# Fitting a helical minibinder to acyl carrier protein

Bacterial acyl carrier protein presents a surface on which acidic side chains sit close to exposed hydrophobic ones. A binder has to cover the greasy patches without stripping water from carboxylates that it cannot pair. This series examined that problem with a 73-residue minibinder.

Target sequence: MTDADIRKAFLGELTQIAPDIDADSVGPDDHLQDDLEIDSMDFLNLVTALHQRLGVDIPESDYPKIATLALAVEYLKARIG

Starting binder sequence: MTGDERMKARWIQDLQEIAEQMPGRDREKYLRKVEEVAAKEDWELLLNLLREMASRFPEAWRRAKEARAARAQ

Predicted starting complex, target first:
Amino acid sequence: MTDADIRKAFLGELTQIAPDIDADSVGPDDHLQDDLEIDSMDFLNLVTALHQRLGVDIPESDYPKIATLALAVEYLKARIG
Amino acid sequence: MTGDERMKARWIQDLQEIAEQMPGRDREKYLRKVEEVAAKEDWELLLNLLREMASRFPEAWRRAKEARAARAQ
Repeated sequence: MTDADIRKAFLGELTQIAPDIDADSVGPDDHLQDDLEIDSMDFLNLVTALHQRLGVDIPESDYPKIATLALAVEYLKARIG
Repeated sequence: MTGDERMKARWIQDLQEIAEQMPGRDREKYLRKVEEVAAKEDWELLLNLLREMASRFPEAWRRAKEARAARAQ
């Protein structure tokens, strides 16, 4: 998958979990919890959805590594195989 | 100080907000559980408690989200 494909998949799952978020307005450095204000349950649902869609299991210790769109794309790219 | 510590603090705050929406004695019970888990600073314990609360009290989670949205006005 390309970076653009991964970004689109991530934003797709994010907006399904938090439909108030406009995917076109998400900056690469916007923090999911700080700037986009998703709560912990939405974050957990997002992790679950990414596992189902992309096959990537994200352990709890790695949650800070997907805290922004840009970080998440880098993290997922390295683990999609 | 660290991104990991800030993230845990937000999860703890979210759990507290959910517990505040629980009915009757469950409110006090789960506020105490959140406090105990917060003292341990352990991701696995936070995750397990969140899953328990969301599974057993989905209306409390919905009310916490609504209350947060109302404050953001």

All structures and binding effects here were computed, and confirming them would take experiments.

In the starting model, M7 and W11 of binder helix 1 covered target F43 and Y63, while binder R10 and D14 made polar contacts with target D34 and S40. Helix 3 lay across target M41, L44 and E60, and helix 4 reached target D39, M41 and D42. Each mutant was made from, and compared with, the current lead, initially this starting design.

## Helices 1 and 3 across the target face

With D14P+W43S+L50K, the binder was predicted to hold the target far less firmly. Binder D14 had hydrogen-bonded to target S40, binder W43 had rested on target E60, and binder L50 had covered target S40, M41 and L44. The mutant could not be placed reliably and was dropped. A helix-distorting proline, a lost aromatic ring and a charge on a hydrophobic patch were all plausible causes.

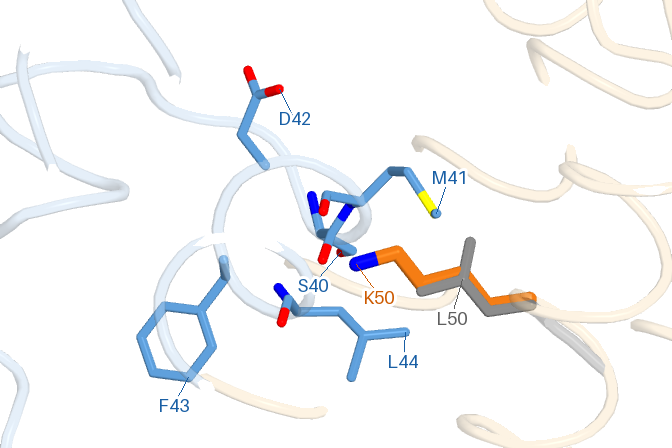
L50K, laid onto the earlier pose, beside target S40, M41 and L44, with the old side chain gray, the new one orange and target residues blue. In every panel, a dashed line is a polar contact in that particular model; some don't hold up in repeat predictions, and the text doesn't count them.

Seemingly, the G3I mutant's predicted affinity was higher than the current lead's. Glycine, near the start of helix 1, had made no lasting contact, whereas isoleucine lay against target H31 and P64. Binder D4 also met target P64, and binder W43 reached target Y63. The added nonpolar surface probably secured this edge, and G3I was carried forward.

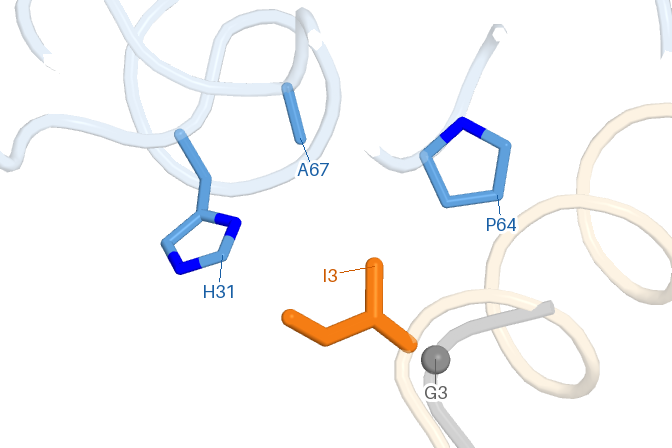
G3I beside target H31, P64 and A67.

For the binder carrying L47V+W61H, the modelled association was favored over the current lead. On helix 3, V47 kept target L44 and E60 and added Y63, while H61 on helix 4 stayed against target M41. Binder W11 gained a hydrogen bond to target Q33, although binder A54 and R68 lost their respective contacts with target M41 and D39. Both substitutions were kept, and neither could be credited alone.

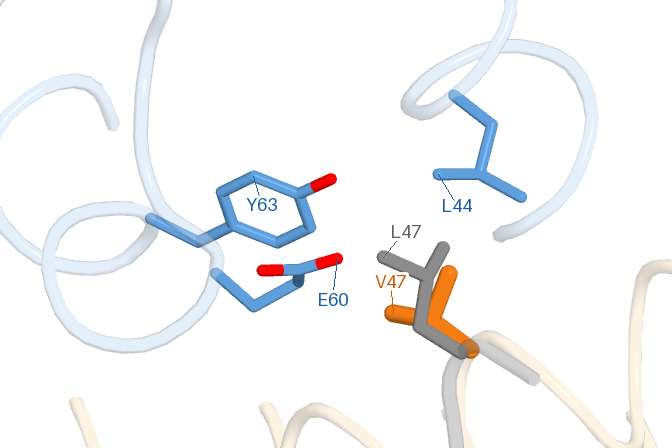
L47V beside target L44, E60 and Y63.

## The patch around target P64

My guess from the computation was that M7Y greatly weakened binding. The helix 1 methionine had nestled among target F43, Y63 and P64. Tyrosine instead touched target Q33 and A67, and binder I3 lost target P64. A rigid ring apparently could not settle where the flexible chain had, so M7 stayed.

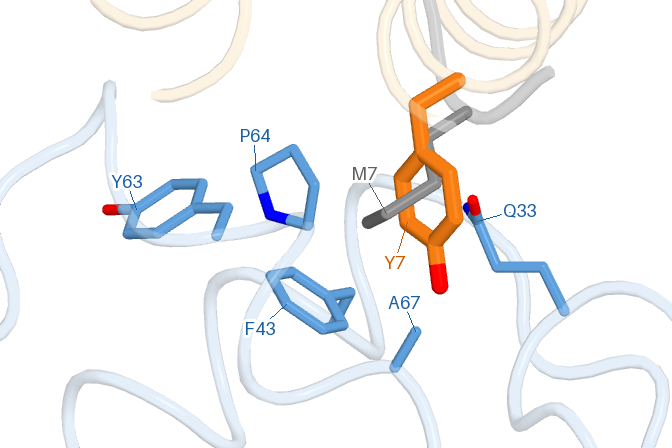
M7Y among target Q33, F43, Y63, P64 and A67.

With I3Y, the binder was expected to hold the target less firmly. Tyrosine retained target H31 and P64 and added A67, while binder M7 picked up target Q33. These contacts did not explain the decline, and isoleucine was retained.

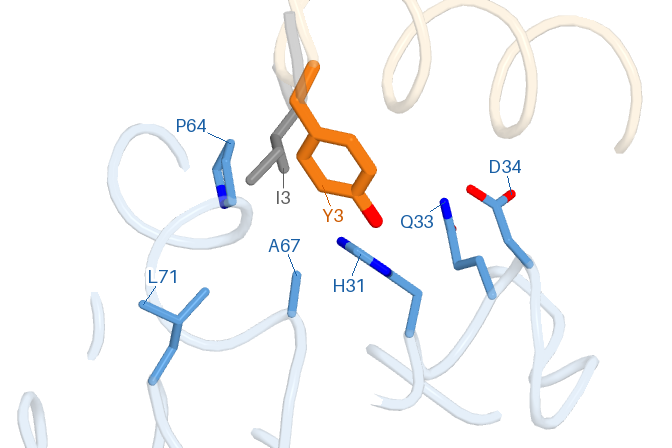
I3Y near target H31, P64 and A67.

## The acidic stretch and neighboring target F43

The computed affinity of R10S+W43Q+H61R seemed lower than the current lead's. On helix 1, serine traded arginine's hydrogen bonds to the target backbone at Q33 and I38 for one to target D34. On helix 3, glutamine only grazed target E60 and Y63, which tryptophan had covered. Binder R61 formed salt bridges with target D39 and D42, while binder K65 lost its bridge to D39. The new pairs apparently could not offset the losses, and the mutant was set aside.

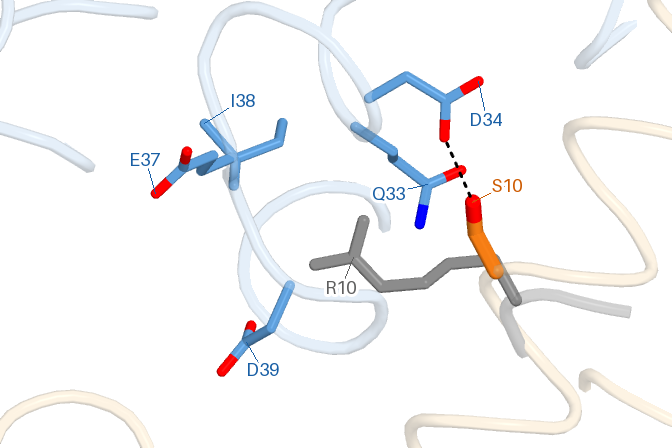
R10S near target Q33, D34 and I38.

For the binder carrying H61R alone, predicted association was on par with the current lead. Arginine lay against target M41 as histidine had, and binder K65 again lost target D39. H61 stayed. The result pointed to R10S, W43Q or both as the source of the preceding decline.

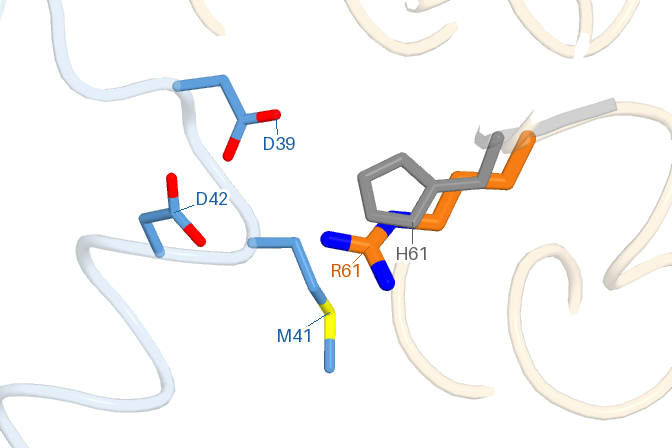
H61R beside target D39, M41 and D42.

My reading of the prediction was that W11F greatly strengthened binding. Tryptophan on helix 1 had hydrogen-bonded to target Q33 and touched target S40, F43 and Y63. Phenylalanine kept S40 and F43, gave up the other two and reached target L44, while binder V47 lost target E60. The smaller, wholly nonpolar ring probably fitted this hydrophobic patch better. W11F joined the current lead.

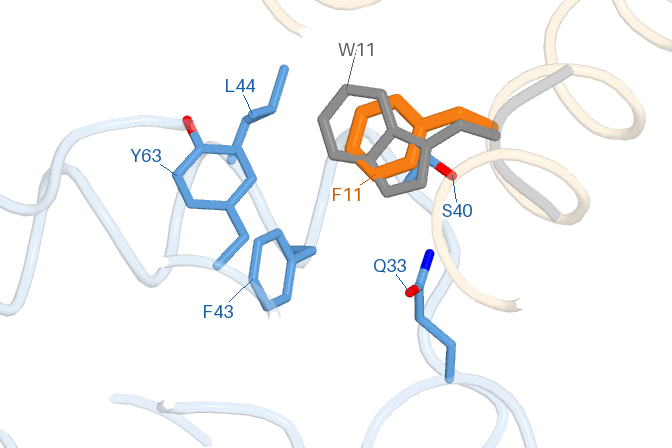
W11F among target Q33, S40, F43, L44 and Y63.

With R10H+F11Y, the modelled binder held the target far less firmly. Histidine bonded to target D34 but, like serine earlier, lacked the backbone bonds to target Q33 and I38. Tyrosine kept target S40 and L44 but lost F43, perhaps because its hydroxyl was hard to accommodate. Either change could have been responsible, and neither was kept.

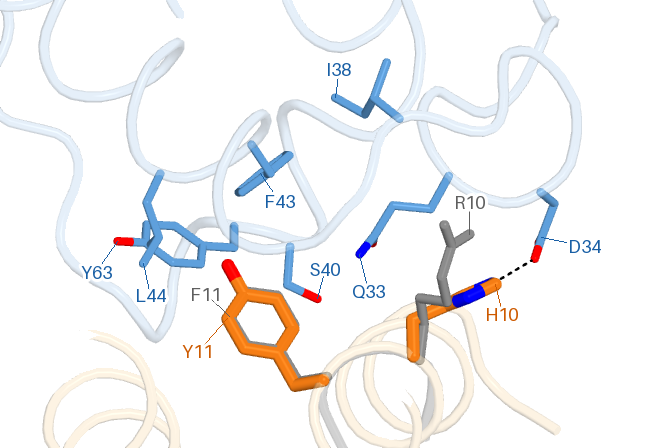
R10H+F11Y near target Q33, D34, I38, F43 and L44.

## Helices 3 and 4 around target M41

Seemingly, E44K+A54V+H61Y had higher predicted affinity than the current lead. On helix 3, a glutamate with no steady partner became a lysine paired with target E60, and valine pressed on target M41, which alanine had scarcely reached. Binder Y61 kept target M41 and added packing and a hydrogen bond with target D39. Binder K65 lost its salt bridges to target D39 and D42. Better charge matching and fuller coverage may both have helped, and all three substitutions were carried forward together.

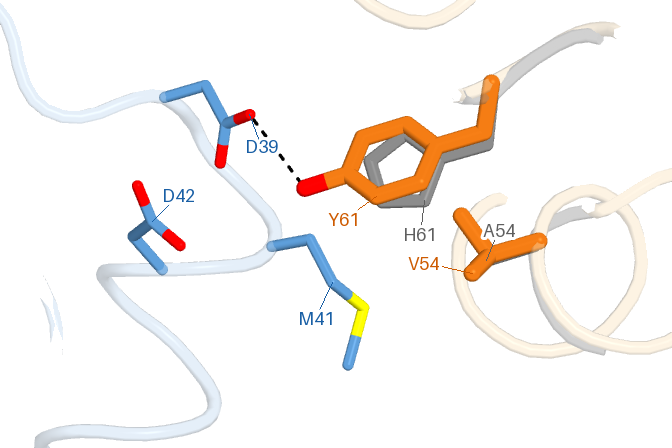
A54V+H61Y beside target D39, M41 and D42.

For the binder carrying V47P+Y61H, computed association was strongly disfavored relative to the current lead. Proline still touched target L44, and histidine kept target M41 and the hydrogen bond to target D39, though not the packing against it. Elsewhere, binder F11 lost target F43, and the salt bridge from binder K44 to target E60 became a simple contact. Proline may have distorted helix 3, and the pair was dropped.

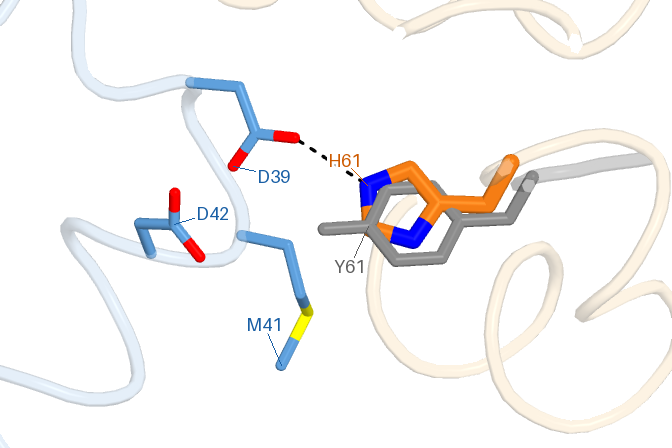
Y61H beside target D39, M41 and D42.

My guess from the model was that Y61R left binding about unchanged. Arginine kept target M41 and replaced tyrosine's contacts with target D39 by salt bridges to both D39 and D42. Binder K65 also contacted these aspartates. Such ion pairs may repay little more than the cost of shedding water, and Y61 stayed.

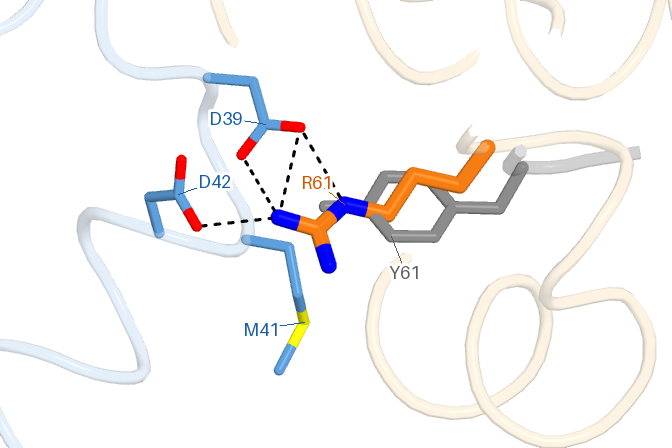
Y61R beside target D39, M41 and D42.

With M53L+Y61H, the binder was predicted to hold the target about as firmly. Position 53 on helix 3 had no steady target contact with either side chain, and histidine preserved the hydrogen bond to target D39 and the contact with target M41. The current lead stood. Histidine's apparent acceptability here made proline the likelier cause of the V47P+Y61H decline.

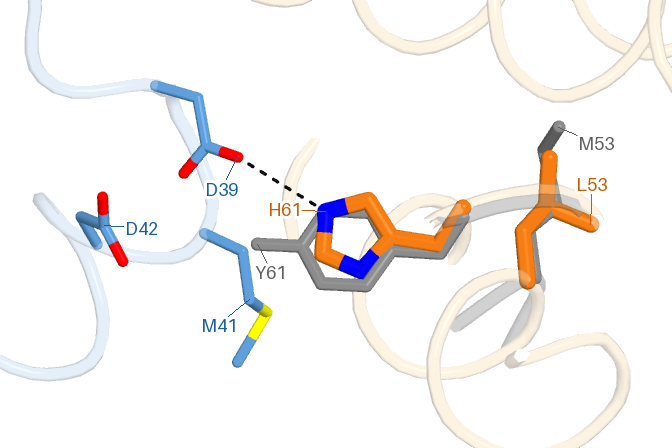
M53L+Y61H, shown with target D39, M41 and D42.

## Helix 1 along target H31 to S40

The modelled affinity of M7Y+R10Y appeared far lower than the current lead's. Binder Y7 kept methionine's partners and added others, including hydrogen bonds to target H31 and Q33. Binder Y10 bonded to target D34 and S40 but lacked arginine's backbone bonds to target Q33 and I38. Binder I3, D4 and R6 lost contacts at target H31 or P64, suggesting that the rings displaced the start of helix 1. Despite its new contacts, the mutant was not kept.

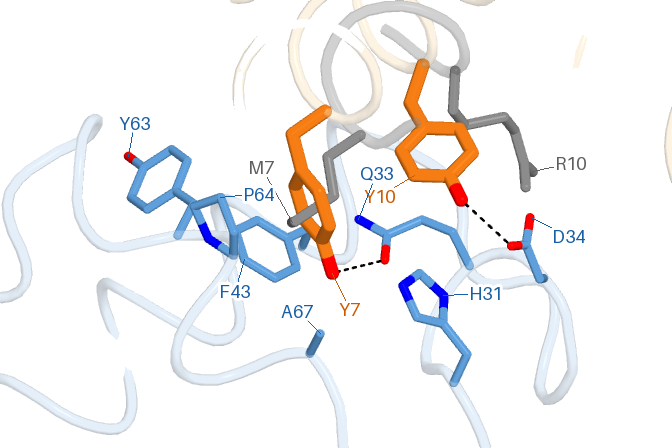
M7Y+R10Y among target H31, Q33, D34, F43, Y63 and P64.

For the binder carrying D4P+D14N, predicted association was strongly disfavored relative to the current lead. Proline still touched target P64. Asparagine kept a hydrogen bond to target S40 but lost the one to its backbone. Binder I3 and M7 left target P64, and binder R10 lost target I38, while binder I3 and R6 found new partners. Helix 1 may have shifted because of the proline, the missing carboxylate or both, and neither substitution was retained.

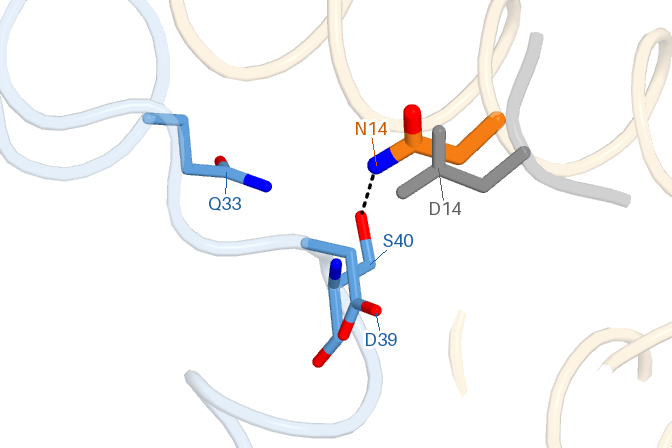
D14N near target Q33, D39 and S40.

My reading of the computation was that F11R+D14E+L50V greatly weakened binding. All three original side chains had met at target S40, with binder F11 and L50 also covering the adjacent hydrophobic patch. No dependable pose emerged, so a buried charge, an overlong carboxylate and reduced packing remained only possible explanations. The mutant was dropped.

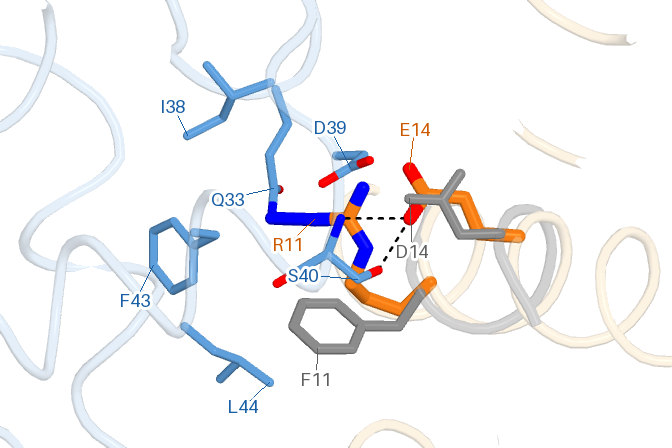
F11R+D14E, shown with target D39, S40, F43 and L44.

## The whole interface

The best design overall carried G3I+W11F+E44K+L47V+A54V+W61Y relative to the start. It was predicted to bind far better than the starting design, with a confidently modelled interface.

Final binder sequence: MTIDERMKARFIQDLQEIAEQMPGRDREKYLRKVEEVAAKEDWKLLVNLLREMVSRFPEAYRRAKEARAARAQ

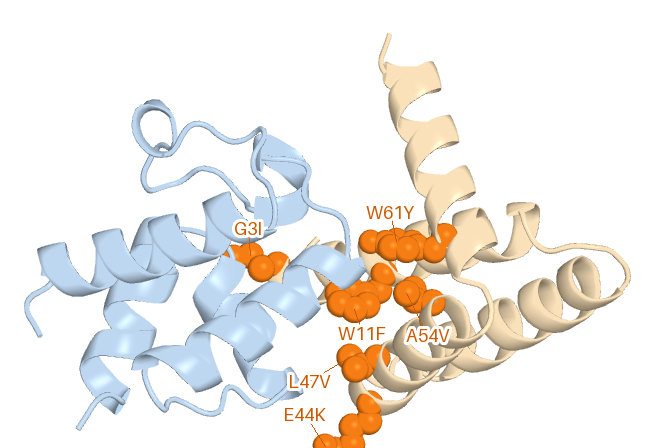
The final complex, with the target pale blue, the binder pale orange and side chains that differ from the start as orange spheres.

The predictions favored a compact hydrophobic center: binder F11 on target F43 and L44, flexible binder M7 among target F43, Y63 and P64, and binder I3 at the edge. Aliphatic side chains at binder positions 47, 50 and 54 covered target L44 and M41, while binder W43 and K44 met target E60, although none of these five was tested alone.

Among polar contacts, the favored designs kept binder R10 and D14, both bonded to the target backbone, but these too were only changed alongside other positions. Binder position 61 was tolerant, accepting tyrosine, histidine or arginine against target M41.

The predictions argued against tyrosine at binder positions 3 and 7, and against combinations that put proline into the contacting helices or charge into the hydrophobic center. They favored close nonpolar fit and preserved bonds to the target backbone over simply adding contacts.